Side-chain replacements in a minibinder against Golgi-associated plant pathogenesis-related protein 1

Much of this site on Golgi-associated plant pathogenesis-related protein 1 from Astrocoeniina is built from loops, with aromatic rings, charged side chains and exposed backbone close together. A binder has to cover the nonpolar surfaces while compensating polar groups for the water they lose. Every structure and outcome here was computed, and none came from an experiment.

Target sequence: MEIHNVMLLFMAAGLTTTTASTMPFKDQCLYWHNYFRALHQVPPVTWSTDLQKEAEDWVKYLAENNKFHHSKKNPGNLYLSANKPKEYCTDAIQWFHSEEKFYDYSNPKYYKAAGHFTQVIWKNSREIGAAWAIRKDKRLVISIKYRTGGNVIGYFGKNVFPPTAALQGKEWTRLPKFTRCPSLMPTTPPDAVIAASERTMSNIVNFTGSLVLAVLIS

Starting 70-residue minibinder: MSEAQKRLLEKYKKKGNKPPSAQPPPRKPNGDEPYDDDEFGKMTLEELEAFVETLSDEEVEDLLERLDEI

The binder met the target through a long, proline-rich loop and its second and third helices. Each step was made from, and compared with, the best design up to that point, called the parent. All replacements were in the binder.

Step 1 replaced E with Y at position 59, in helix 3, where the glutamate formed a salt bridge with target K101. The variant ranked worse and was dropped. It could not be placed reliably on the target, so the loss of a flexible polar partner for the lysine is only a possible cause.

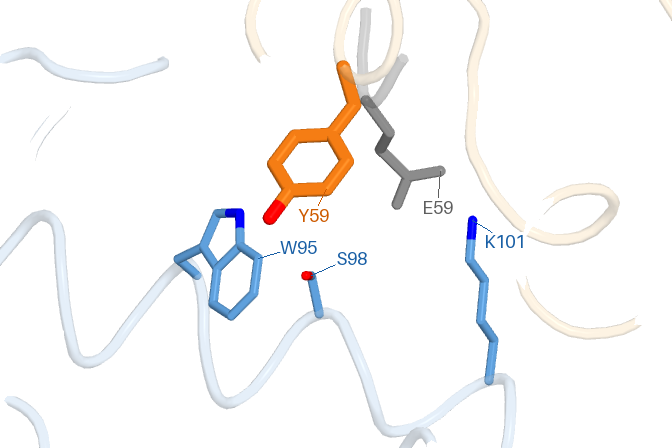
E to Y at position 59, overlaid on the parent's pose near target W95, S98 and K101, with the old side chain gray, the new one orange and target residues blue. In every panel, a dashed line is a polar contact in that particular model; only those that persist from model to model count as bonds in the text.

In step 2, F became W at position 40, a loop residue resting against target Y110. The ranking hardly moved, and the parent stayed. Tryptophan met the same tyrosine, suggesting that the larger ring added little.

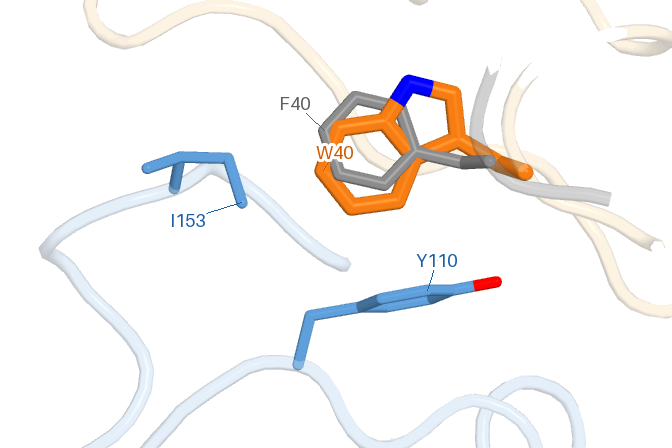
F to W at position 40, beside target Y110 and I153.

Step 3 combined P to Y at position 24 with F to M at position 51. The loop proline lay against target G115 and H116 and made a backbone hydrogen bond to Y110, while the helix 2 phenylalanine touched target F102 and A113. The result, a far poorer predicted binder, was discarded. Its binding geometry was uncertain, and this step could not divide the blame between the replacements.

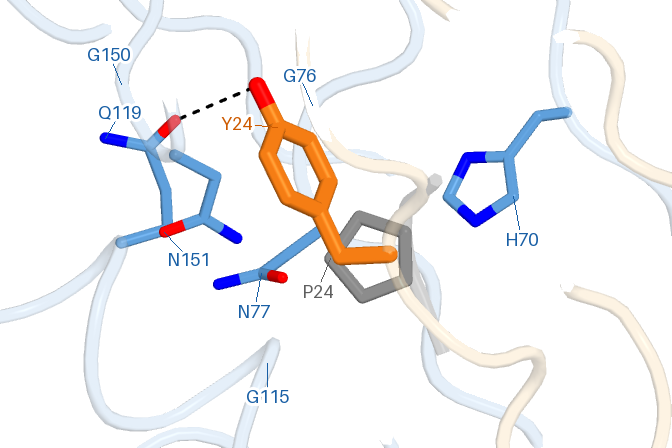
P to Y at position 24, among target H70, N77, G115 and N151.

Step 4 paired P to Q at position 19 with E to F at position 58. The loop proline only grazed target K112, and the helix 3 glutamate formed a salt bridge with target K177. The pair ranked worse and was not kept. No dependable placement emerged, leaving a looser loop and a lost charge pair both plausible.

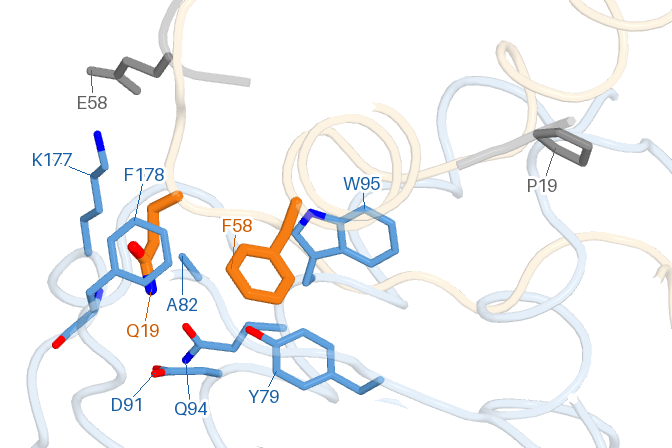
E to F at position 58 and P to Q at position 19, overlaid on the parent's pose, with target Y79, W95, K177 and F178.

Step 5 changed P to Q at position 24 alone, removing the ring next to target G115 and H116. This was predicted to destabilize the complex, so proline stayed. The model again found no trustworthy arrangement. Both variants at this position fit the idea that a compact, rigid residue holds the loop in shape.

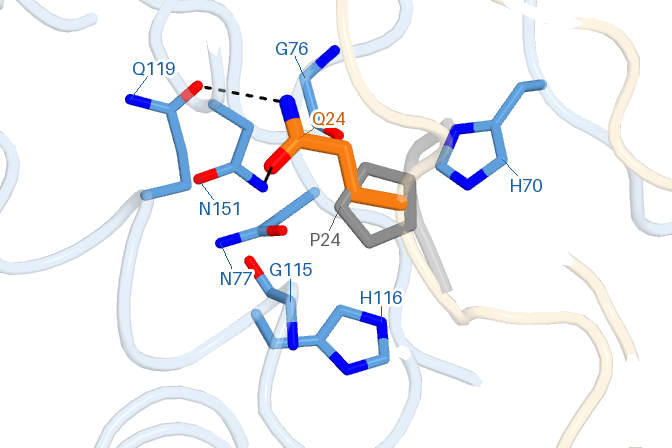
P to Q at position 24, near target H70, G115 and H116.

Step 6 took S to P at position 21, where the loop backbone was hydrogen-bonded to target H116. The modelled interface improved, and this variant became the parent. In place of that bond, proline made contact with target F68, W95 and H116, and binder D62 also reached target W95. The nonpolar ring probably suited these aromatic neighbours and may have stiffened the loop.

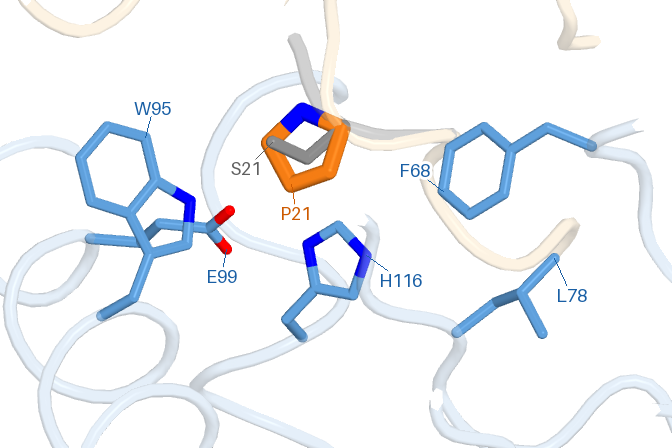
S to P at position 21, with target F68, W95 and H116.

Step 7 brought R to W at position 27 together with E to A at position 69. The loop arginine hydrogen-bonded to target N74, touched G149 and V152, and paired backbone to backbone with N151 and I153. The helix 3 glutamate formed a salt bridge with target R139 but lay near the like charge of target D137. The variant ranked far better, and both replacements were carried forward.

Binder W27 kept the backbone pairing and the contacts with target G149 and V152, adding P75 and a hydrogen bond to the G150 backbone. Binder A69 still touched target R139 and bonded through its backbone to R135. Elsewhere, binder P29 met target I153, and the backbone of binder E65 bonded to target R139. Burial of the indole, relief of charge repulsion or both could account for the gain, since neither replacement was tried alone.

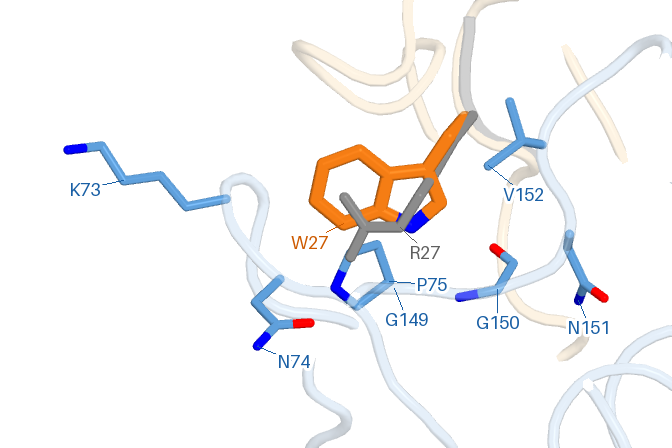
R to W at position 27, with target N74, P75, G150 and V152.

In step 8, Q became P at position 23. This loop glutamine hydrogen-bonded to target E99 and H116 and to the backbone of G115 and H116, while lying against K112 and A113. The modelled interface deteriorated, and glutamine was retained. Proline only brushed the target, probably because it lacks both the reach and the amide needed for that network.

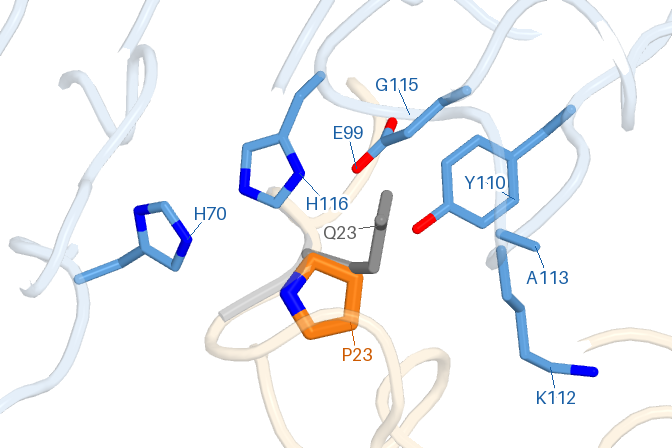
Q to P at position 23, near target E99, K112, G115 and H116.

Step 9 tried E to Q at position 59, where the glutamate now touched target W95 as well as pairing with K101. The variant ranked about level with the parent and was not adopted. Glutamine kept the contact with target W95 and hydrogen-bonded to S98 and K101, so neutral polar bonds seemingly made up for the salt bridge.

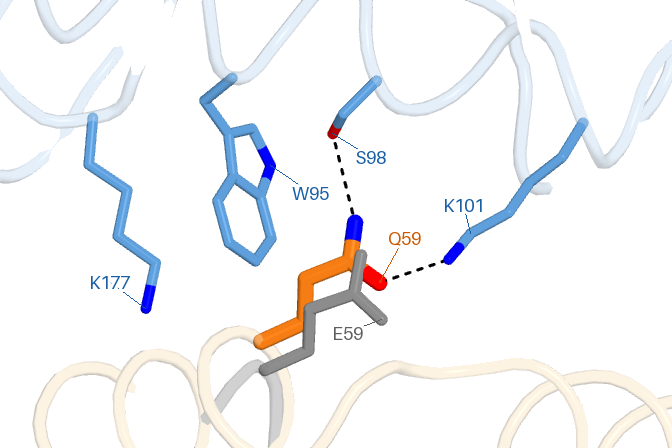
E to Q at position 59, with target W95, S98 and K101.

Step 10 replaced Q with F at position 23, exchanging the amide bonded to target E99, G115 and H116 for a ring. It gave a far poorer predicted binder and was set aside. Phenylalanine still lay against target E99, K112, A113 and H116, but likely covered polar groups without satisfying them.

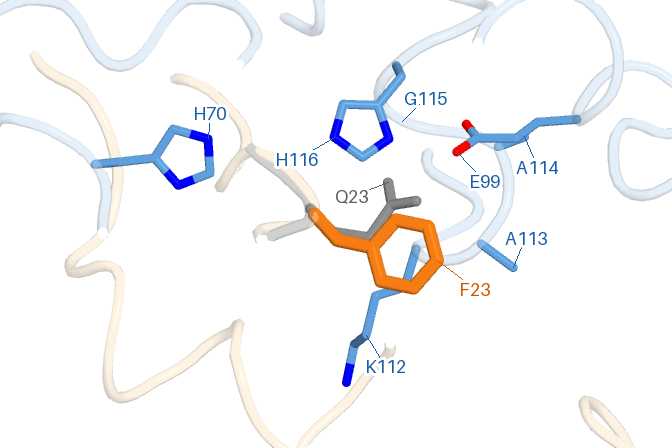
Q to F at position 23, among target E99, K112, A113 and H116.

In step 11, T became W at position 54, a helix 2 residue in contact with target F102. The variant ranked far worse, leaving the parent in place. Its position on the target was unresolved, though an indole may simply be too large for the space.

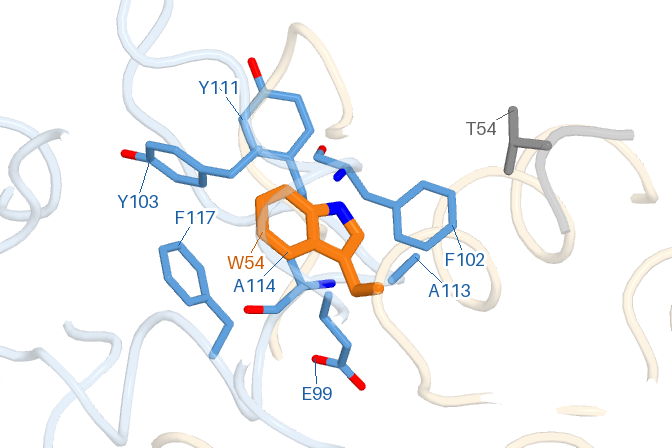
T to W at position 54, overlaid on the parent's pose near target E99, F102 and Y103.

Step 12 changed K to Y at position 28, a loop residue with only a glancing contact to target V152. This was predicted to destabilize the complex greatly and was rejected. No reliable bound structure was obtained, and the lysine's contacts do not explain so large an effect.

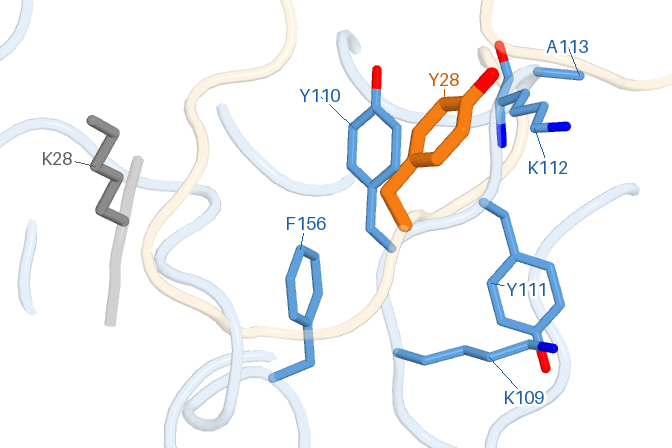
K to Y at position 28, overlaid on the parent's pose, with target Y110, K112 and F156.

Step 13 took A to G at position 22, where the loop alanine touched target F68 and its backbone hydrogen-bonded to H70 and H116. Glycine gave a better predicted binder, which became the parent. The backbone bonds survived while the contact with target F68 disappeared. The contacts do not account for the gain, although glycine's freedom may have eased backbone strain.

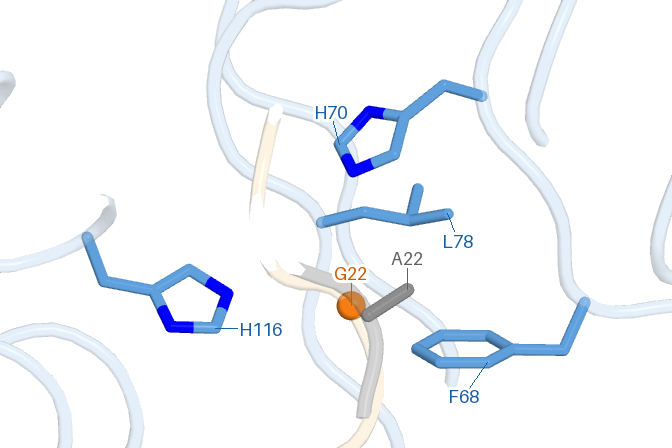
A to G at position 22, beside target F68, H70 and H116.

Step 14 repeated Q to F at position 23 in the new parent, whose glutamine still bonded to target E99, G115 and H116. Again it ranked far worse and was dropped. This time there was no credible placement, and the neighbouring glycine apparently had not made the amide dispensable.

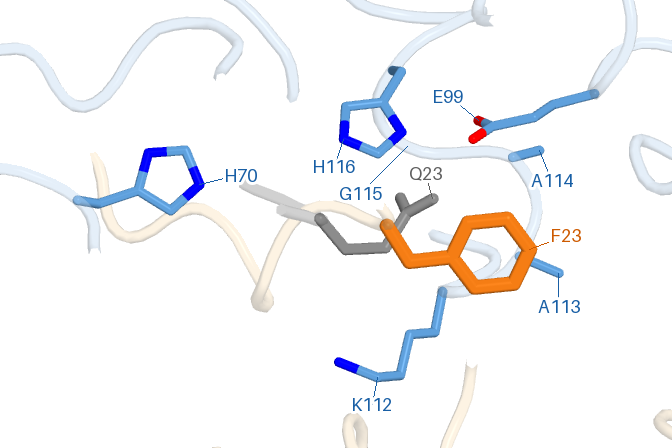
Q to F at position 23, with target H70, E99, G115 and H116.

Step 15 replaced R with F at position 66, in helix 3. The arginine lay along target Y79, S81 and W95 and hydrogen-bonded to the L80 backbone. The modelled interface deteriorated sharply, so arginine stayed. Phenylalanine touched target L80, S81, A82 and W95 but lost Y79 and the hydrogen bond, suggesting that nonpolar contact alone was insufficient here.

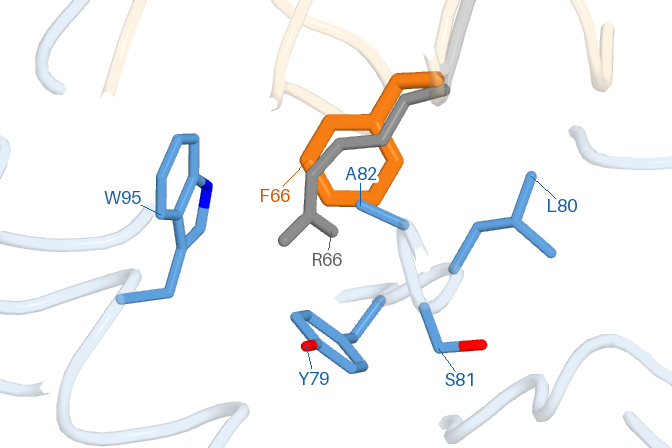
R to F at position 66, with target Y79, L80, A82 and W95.

In step 16, M became E at position 43, a loop residue lying against target K112. The variant ranked worse and was not kept. The glutamate formed a salt bridge with that lysine, and binder Y12 and N17 also reached it. However, binder K42 and E47 lost their bonds to it, and binder F51 left target F102. The new charge pair probably displaced a more favorable arrangement.

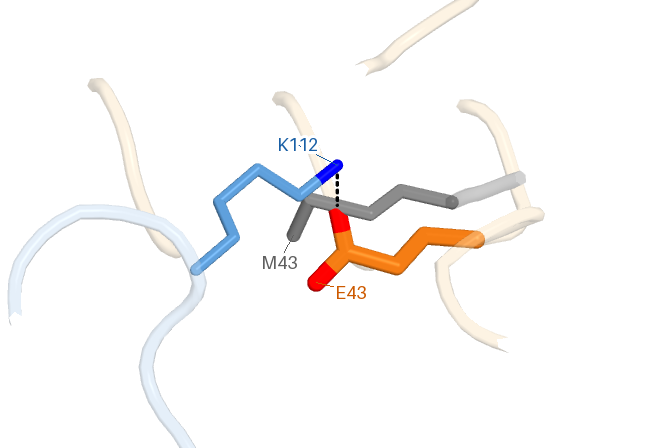
M to E at position 43 beside target K112, with the parent overlaid on the variant's pose.

Step 17 changed F to Y at position 51, the helix 2 ring against target F102 and A113. The replacement was predicted to stabilize the complex and was kept. Tyrosine had the same partners and showed no new hydrogen bond to the target, so the contacts leave the gain unexplained.

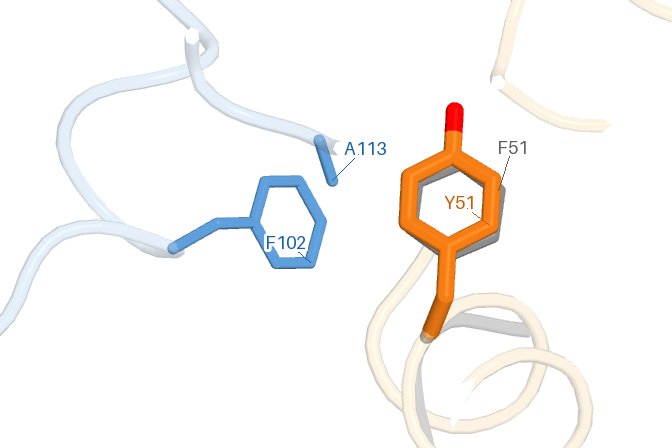
F to Y at position 51, with target F102 and A113.

That variant was the best overall, ranking far better than the start with a confidently predicted interface. It carried S to P at position 21, A to G at 22, R to W at 27, F to Y at 51 and E to A at 69.

Final sequence: MSEAQKRLLEKYKKKGNKPPPGQPPPWKPNGDEPYDDDEFGKMTLEELEAYVETLSDEEVEDLLERLDAI

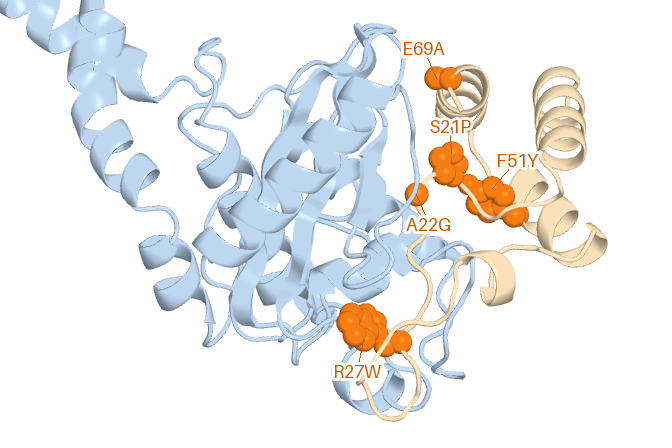
The whole final complex, with the target pale blue, the binder pale orange and side chains that differ from the start as orange spheres.

The predictions favor a closely fitted binder loop, with proline at 21, glycine at 22 and proline at 24 surrounding a glutamine at 23 that bonds to target E99, G115 and H116. Further along, the backbone at binder position 27 pairs with target N151 and I153, and tryptophan there was favored jointly with alanine at 69. On the binder's helices, they favor tyrosine at 51 and a small residue such as threonine at 54 against target F102, glutamate or glutamine at 59 facing target K101, and arginine at 66 beside target Y79 and W95. Either phenylalanine or tryptophan served at 40.

They disfavor the aromatic replacements tried at binder positions 23, 28, 54, 59 and 66, proline at 23, loss of proline at 24, and an acid at 43 competing for target K112. Where a binder side chain already hydrogen-bonds to this target, the predictions favor keeping one that still can.